# Side-chain swaps in a nanobody against a DUF4440 protein

The target was a DUF4440 domain-containing protein from Roseobacteraceae, possibly just one domain of the full protein. Its site combined loops and the start of a helix near the N-terminus with two stretches of strand and loop later in the chain.

Target sequence: MRVFALLLALVFPLTAQAQTNDTSNPIIARMAALVDAYNAQDLQAIGAIYHPEAALFAPGEAAILGREAIMQHYADAIAAGATEVQFRTFDIRPSEIMAVEIGETVVQVSGTGVVTRYMHVWEVDGDQILLTRDMYHVLGTQ

The starting binder was a 114-residue nanobody (VHH): DVQLQESGGGLVQAGGSLRLSCAASGSDLRNAVVGWWRQAPGKEREFVARILLGEARKLADSVKGRFTISIDSAENTLALQMNRLKPEDTAVYYCFALSSGSYWGQGTQVTVSS

Predicted structure:
Amino acid sequence: MRVFALLLALVFPLTAQAQTNDTSNPIIARMAALVDAYNAQDLQAIGAIYHPEAALFAPGEAAILGREAIMQHYADAIAAGATEVQFRTFDIRPSEIMAVEIGETVVQVSGTGVVTRYMHVWEVDGDQILLTRDMYHVLGTQ
Amino acid sequence: DVQLQESGGGLVQAGGSLRLSCAASGSDLRNAVVGWWRQAPGKEREFVARILLGEARKLADSVKGRFTISIDSAENTLALQMNRLKPEDTAVYYCFALSSGSYWGQGTQVTVSS
Repeated sequence: MRVFALLLALVFPLTAQAQTNDTSNPIIARMAALVDAYNAQDLQAIGAIYHPEAALFAPGEAAILGREAIMQHYADAIAAGATEVQFRTFDIRPSEIMAVEIGETVVQVSGTGVVTRYMHVWEVDGDQILLTRDMYHVLGTQ
Repeated sequence: DVQLQESGGGLVQAGGSLRLSCAASGSDLRNAVVGWWRQAPGKEREFVARILLGEARKLADSVKGRFTISIDSAENTLALQMNRLKPEDTAVYYCFALSSGSYWGQGTQVTVSS
């Protein structure tokens, strides 16, 4: 039950916390672009966030390898009713060629908010920032 | 809106040094990807160096050991110290920043004479 108490502290009430993500941070801006693309159901924009050789590790599923398979995964999720996504980034750890981002989402699935925690590995190459590894798990519902 | 202004370019003899500066407004350079690209006549723009979120540095192989990149947080300026310059370093040097979007300076000319 302590995990759920921590999760409740991370829930984003719209009126009390008008904007907690600092999109002037380029990693947060890229995550915001992914969430915006998802909420617009724009599969091409979703795909453009990912590195061509990216891997997505969804709960209970085999690894989803490559941009095209990841786009299909998002298409399937949208078709299954996983529509509205909100996020909050908690931590970013940069390195010479990559940055690790940790955060949480709330995804609306047929009227139920599903809370996930994710770990993203962003590849920073020149002026491009692409998501190369995406792993998440479900924390609960709300 | 982010604004970037380069300075410090000029003419220098091979083996000499120059220090480029990039003054930034509208963005905290410690909360961005900031760096330098260069473009020689007739060539594509190429990566030189950058700092990720004020911490992680990367330099192009062609400049490692000769160039140093740094941020002055108090002045919100990005610097490129260029030592042991070669004629091949002759180019227009552009400051860039990635934050909510991509931002570029207007460039400063560096000319290295043999």

Residues are numbered sequentially along each chain, not by an antibody scheme. Every structure here was predicted, and every verdict on binding was computed from those structures rather than measured.

## 1. L52S

With L52S in place, the starting design was predicted to remain the better binder. Leu52, in the binder's CDR2, had packed against the target's Pro94 and Val124, whereas the serine variant could not be placed with confidence. Serine was probably too small and polar to cover those nonpolar side chains.

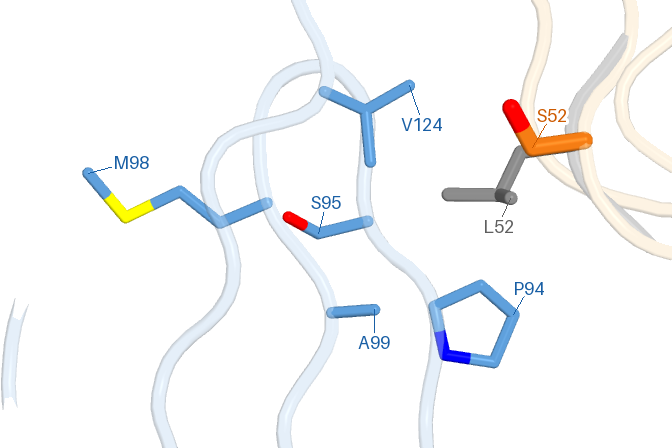
L52S, laid onto the earlier design's pose near target Pro94 and Val124, with the old side chain gray, the new one orange and target residues blue. These views use one predicted model apiece and draw its polar contacts as dashes; the description keeps to bonds found in a majority of the models.

## 2. L53I

Predicted recognition of the target deteriorated after L53I. Leu53 of CDR2 had rested against target Pro26 and Pro94, and no reliable pose emerged with isoleucine. The two side chains are equally large, but isoleucine branches nearer the backbone, so shape may have mattered as much as hydrophobicity.

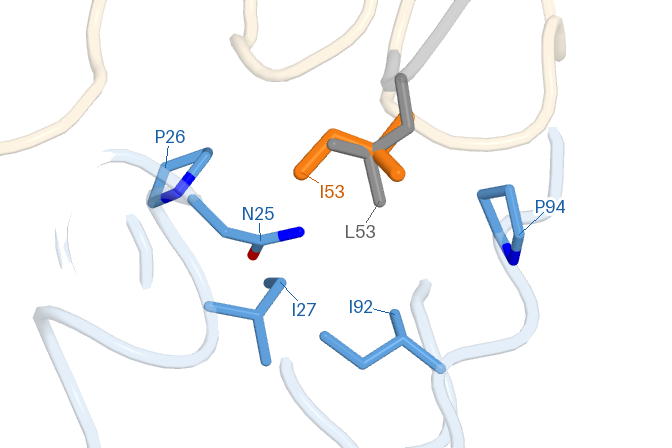
L53I, laid onto the earlier design's pose near target Pro26 and Pro94.

## 3. R50N

When R50N went into the binder, predicted affinity fell. Arg50 of CDR2 had donated a hydrogen bond to the backbone of target Glu96, and the variant's placement was uncertain. Asparagine can also donate hydrogen bonds, but it probably lacked the reach.

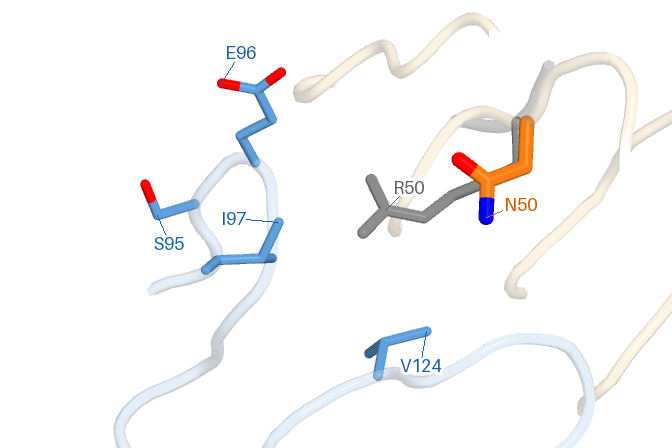
R50N with target Ser95, Glu96, Ile97 and Val124.

## 4. L52H

As for L52H, modelled binding got worse. Leucine's packing on target Pro94 and Val124 again gave way to an unreliable pose. Histidine offers more bulk than serine but is also polar, so the two results together suggested a need for a nonpolar side chain.

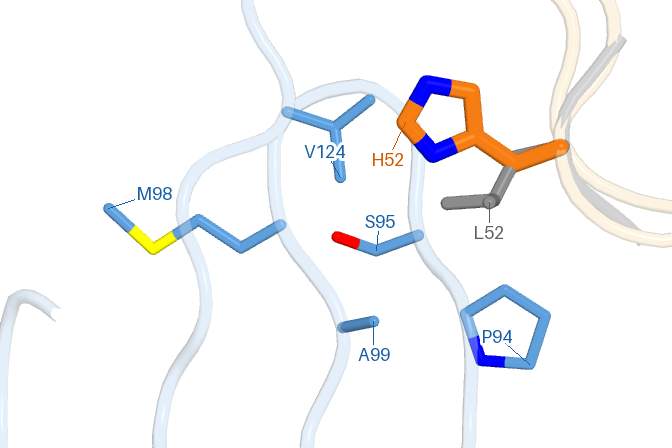
L52H, laid onto the earlier design's pose near target Pro94, Met98 and Val124.

## 5. S99Y

Versus the starting design, the S99Y variant was predicted to be the weaker binder. Ser99, in CDR3, had only grazed target Ser24, Pro26 and Ala29, and tyrosine left the complex poorly defined. A light contact did not necessarily mean there was room for a ring.

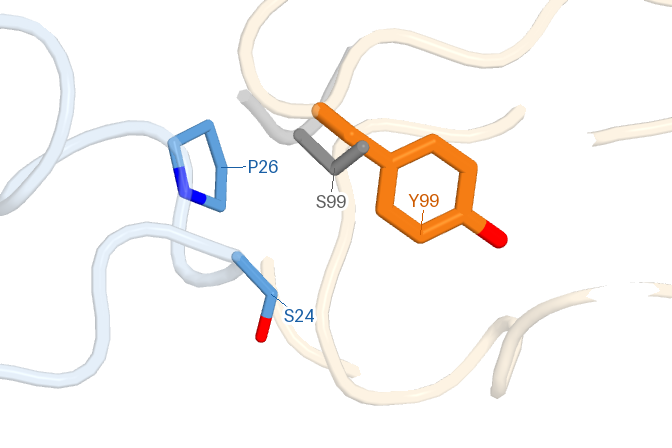
S99Y with target Ser24 and Pro26.

## 6. S99I

Against S99I, the starting design stayed the better predicted binder. Serine's faint contacts with target Ser24, Pro26 and Ala29 were replaced by no dependable arrangement. Isoleucine is smaller than tyrosine, but it may still have crowded the spot, and it lacks a hydroxyl.

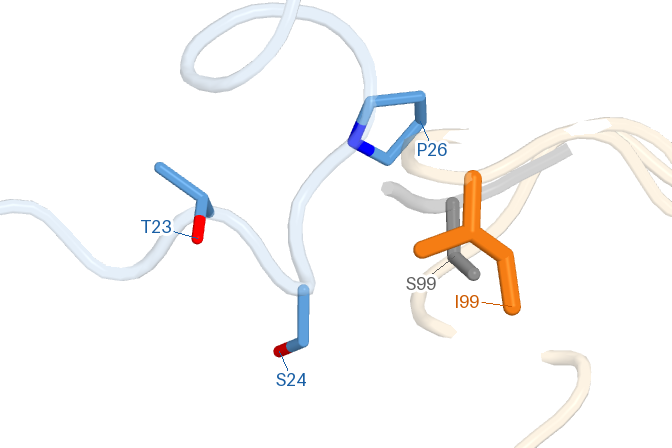
S99I with target Thr23, Ser24 and Pro26.

## 7. K58G

Once K58G was made, modelled recognition deteriorated. Lys58 of CDR2 had lain against target Glu96 and Ile97, and the glycine variant had no well-supported position on the target. Removing the side chain sacrificed packing surface and a positive charge beside an acidic residue, either of which could have mattered.

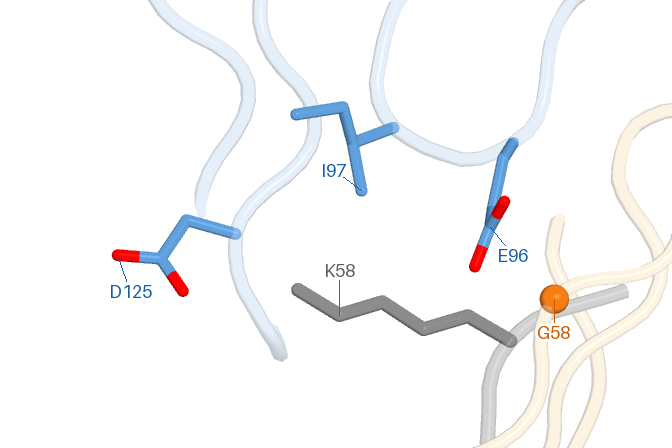
K58G with target Glu96, Ile97 and Asp125.

## 8. N31W

Putting N31W into the binder lowered its predicted affinity. Asn31 of CDR1 had hydrogen-bonded to target Asp22, Ser24 and Asn25 and packed on Asn25. With tryptophan, the docking was doubtful. A bulky aromatic was probably a poor substitute for a small amide beside this polar loop.

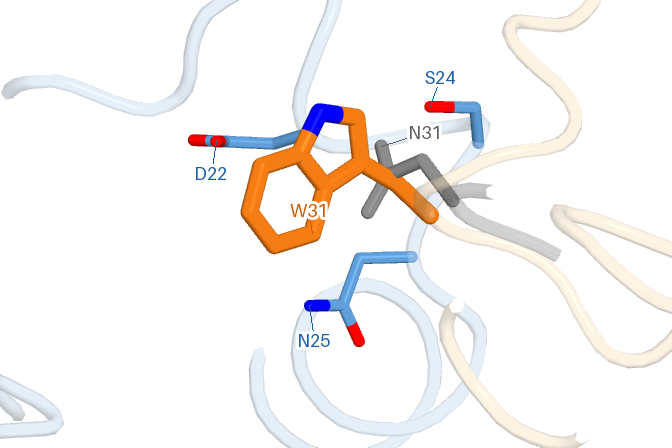
N31W with target Asp22, Ser24 and Asn25.

## 9. S99W

With S99W, predicted binding got worse. Where serine had brushed target Ser24, Pro26 and Ala29, tryptophan yielded no trustworthy pose. Three larger, more hydrophobic replacements had now fared poorly, pointing to limited space at binder position 99.

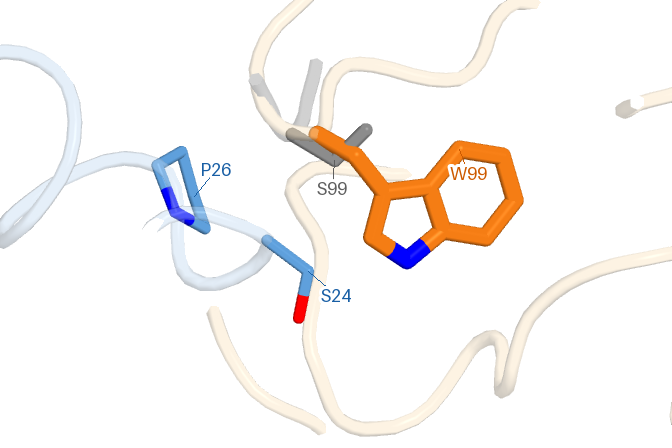
S99W with target Ser24 and Pro26.

## 10. V33I

Versus the starting design, the V33I variant was predicted to be a far stronger binder. Val33 of CDR1 had only skimmed target Pro26, Val124 and Ile129, while isoleucine packed against Pro26.

Nearby, the binder's Arg50 gained packing on target Val124, and its Leu98 on Pro26 and Gln128, although its Ala56 lost contact with Pro94. One extra carbon seemed to fill a nonpolar gap and help the neighbours settle. V33I was carried forward in the best design so far.

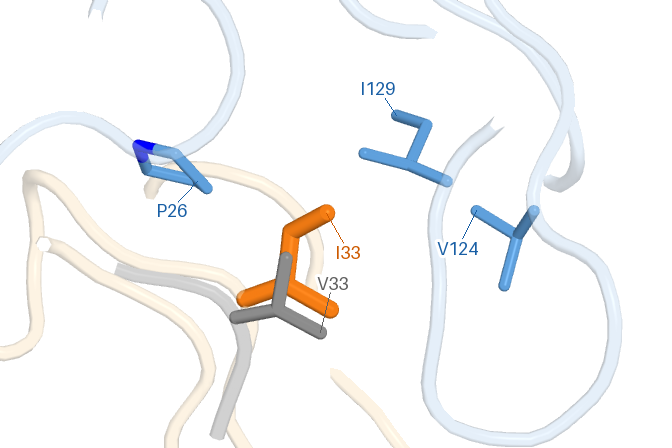
V33I with target Pro26, Val124 and Ile129.

## 11. A32N

With A32N added, the best design so far was outperformed in the prediction. Ala32 of CDR1 had made only slight contact with target Pro26, whereas asparagine hydrogen-bonded to the backbone of target Ser24. The binder's Ser99 also gained a bond to that backbone, while its Leu53 lost packing on Pro26. The new polar links apparently outweighed that loss, and A32N was kept alongside V33I.

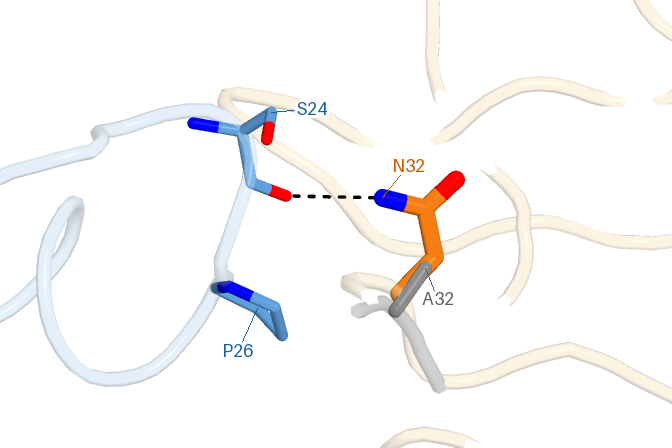
A32N with target Ser24 and Pro26.

## 12. S27D

Predicted recognition deteriorated sharply after S27D. Serine and aspartate at this CDR1 position both just brushed target Ser24, so the direct contacts did not explain the drop. The binder's Asn31 did lose its hydrogen bond to target Asp22, and a new negative charge may have been unwelcome near that acidic residue. The swap was dropped.

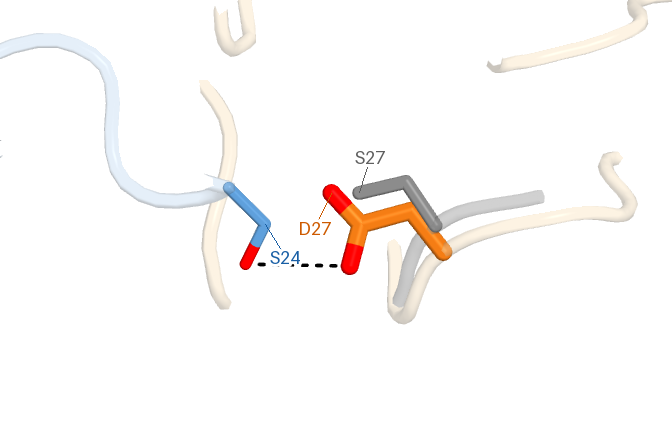
S27D with target Ser24.

## 13. F96W

When F96W went into the binder, predicted affinity rose. Both phenylalanine and tryptophan at this CDR3 position packed on target Asp127, but the binder's framework Trp37 now did so too. The larger ring may have made a more continuous aromatic surface against that loop. F96W joined V33I and A32N in the best design so far.

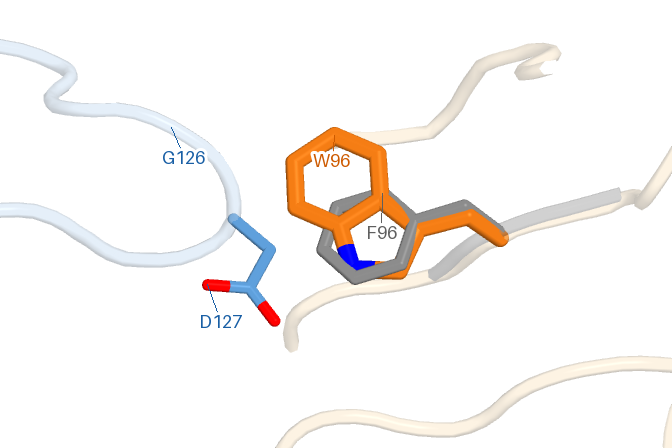
F96W with target Gly126 and Asp127.

## 14. S100R

As for S100R, modelled binding stayed about where it was. Ser100 of CDR3 had shared a backbone-to-backbone hydrogen bond with target Thr23. Arginine hydrogen-bonded to Thr23 and packed on Thr23 and Ser24. The added contact brought no clear benefit, perhaps because ordering a long, flexible side chain has a cost, and serine stayed.

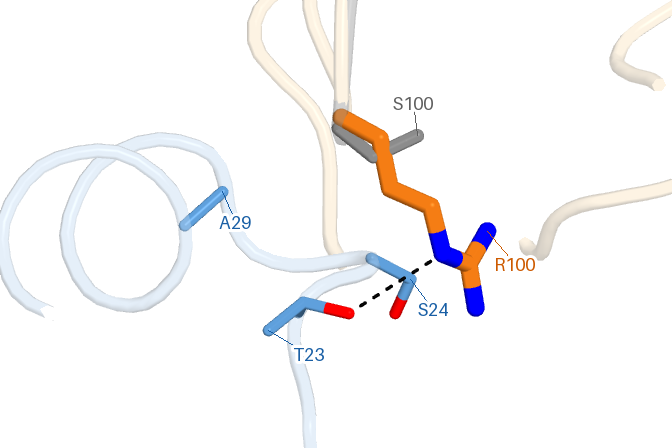
S100R with target Thr23, Ser24 and Ala29.

## 15. N31F

Versus the best design so far, the N31F variant was predicted to be the weaker binder. By this stage Asn31 only grazed target Asp22, Ser24, Asn25 and Pro26, and phenylalanine grazed the same residues except Asp22. The binder's Leu53 regained packing on Pro26, but that did not compensate. As with tryptophan, an aromatic ring seemed ill suited to this polar loop, and Asn31 was retained.

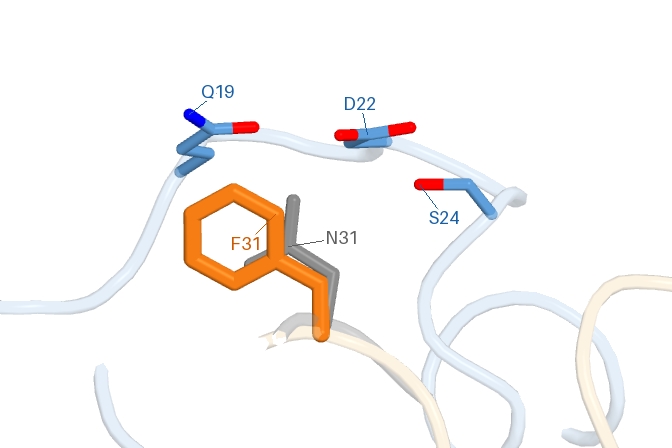
N31F with target Gln19, Asp22 and Ser24.

## 16. S100N

With S100N in place, the best design so far was roughly matched as a predicted binder. Serine's backbone hydrogen bond to target Thr23 gave way to light contacts with Thr23, Ser24 and Ala29. Neither adding contacts with arginine nor losing this bond made much difference, which suggested a tolerant position. The swap was not adopted.

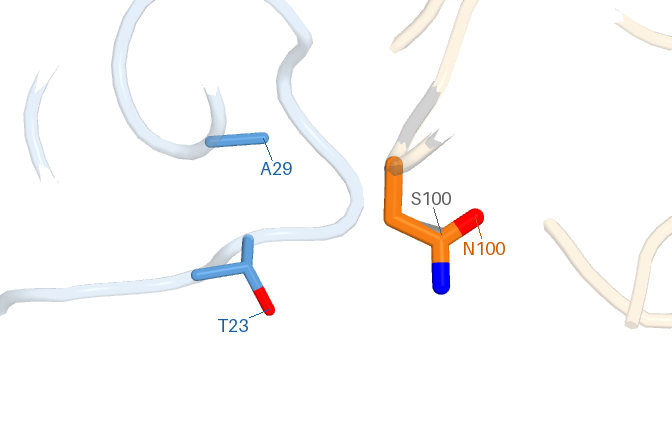
S100N with target Thr23 and Ala29.

## 17. L98S

Once L98S was made, modelled recognition deteriorated greatly. Leu98 of CDR3 had packed on target Pro26, Gln128 and Ile129, while serine scarcely reached Pro26 and Ile129. The binder also lost the bond from Ser100 to target Thr23 and the packing of Trp104 on target Asp127.

There were gains: the binder's Asn31 bonded to target Ser24 and packed on Asn25, and its Ile33 met target Ile129. These apparently could not replace a hydrophobic side chain bridging two parts of the site, so leucine stayed.

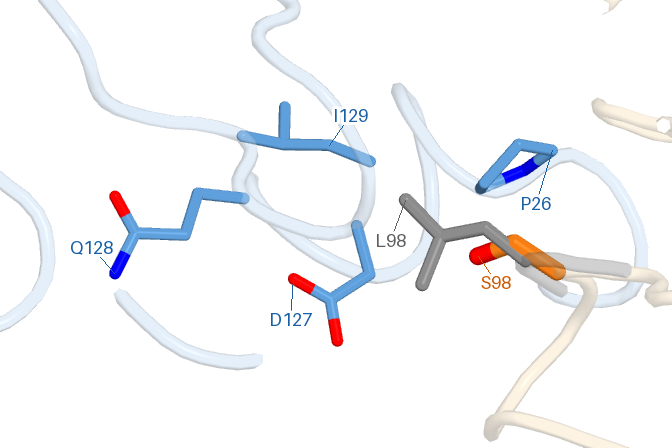
L98S with target Pro26, Asp127, Gln128 and Ile129.

## 18. A56L

Putting A56L into the binder lowered predicted affinity steeply. Ala56 of CDR2 had packed on target Ser95, and leucine reached both Pro94 and Ser95. However, three binder neighbours lost packing: Leu52 on target Val124, Glu55 on Pro94 and Lys58 on Ile97. The larger side chain probably propped CDR2 away from the surface, and the swap was discarded.

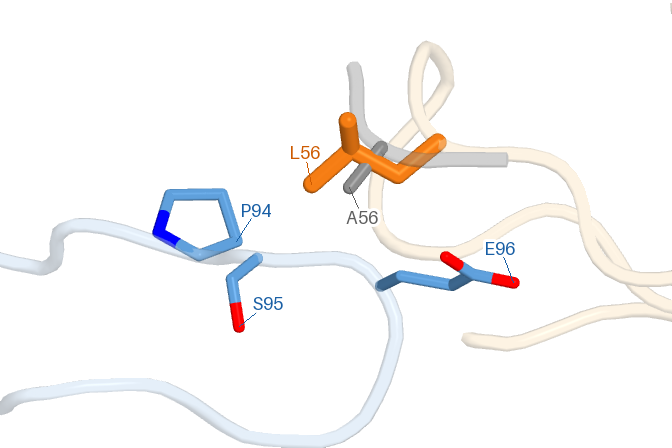
A56L with target Pro94, Ser95 and Glu96.

## What the predictions favor against this target

The best design overall carried A32N/V33I/F96W. It was predicted to bind far better than the starting nanobody, with a confidently modelled interface.

Final sequence: DVQLQESGGGLVQAGGSLRLSCAASGSDLRNNIVGWWRQAPGKEREFVARILLGEARKLADSVKGRFTISIDSAENTLALQMNRLKPEDTAVYYCWALSSGSYWGQGTQVTVSS

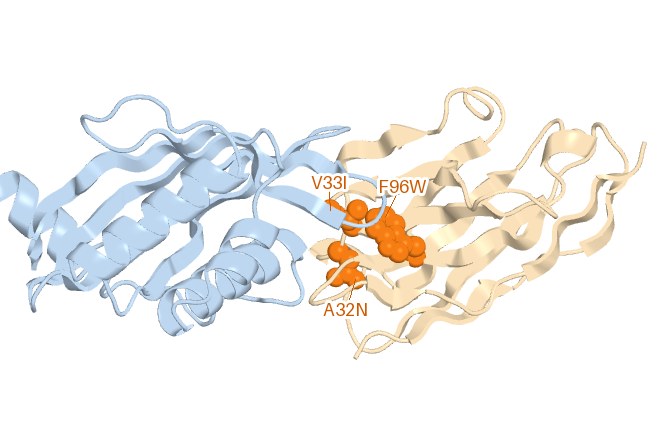
The whole final complex, with the target pale blue, the binder pale orange and the side chains that differ from the start as orange spheres.

The predictions favored closely fitted aliphatic side chains on the target's nonpolar residues. Binder Ile33 and Leu98 shared target Pro26, with Leu98 extending to Gln128 and Ile129. Binder Leu52 covered target Pro94 and Val124, and Leu53 covered Ile92 and Pro94. Against target Asp127, the larger aromatic was preferred at binder position 96, in company with framework Trp37 and Trp104.

Exposed target backbone suited hydrogen-bonding side chains: compact Asn32 and Ser99 for target Ser24, and long Arg50 for target Glu96. Binder Lys58 supplied packing on target Ile97, while position 100 accepted each polar residue tried.

The changes to avoid, by these predictions, were polar replacements at binder positions 52 and 98, isoleucine at 53, shortening at 50 or 58, aromatics at 31, aspartate at 27, and added bulk at 56 or 99. Extra size was favored only where it added contact while leaving most of the neighbouring packing intact.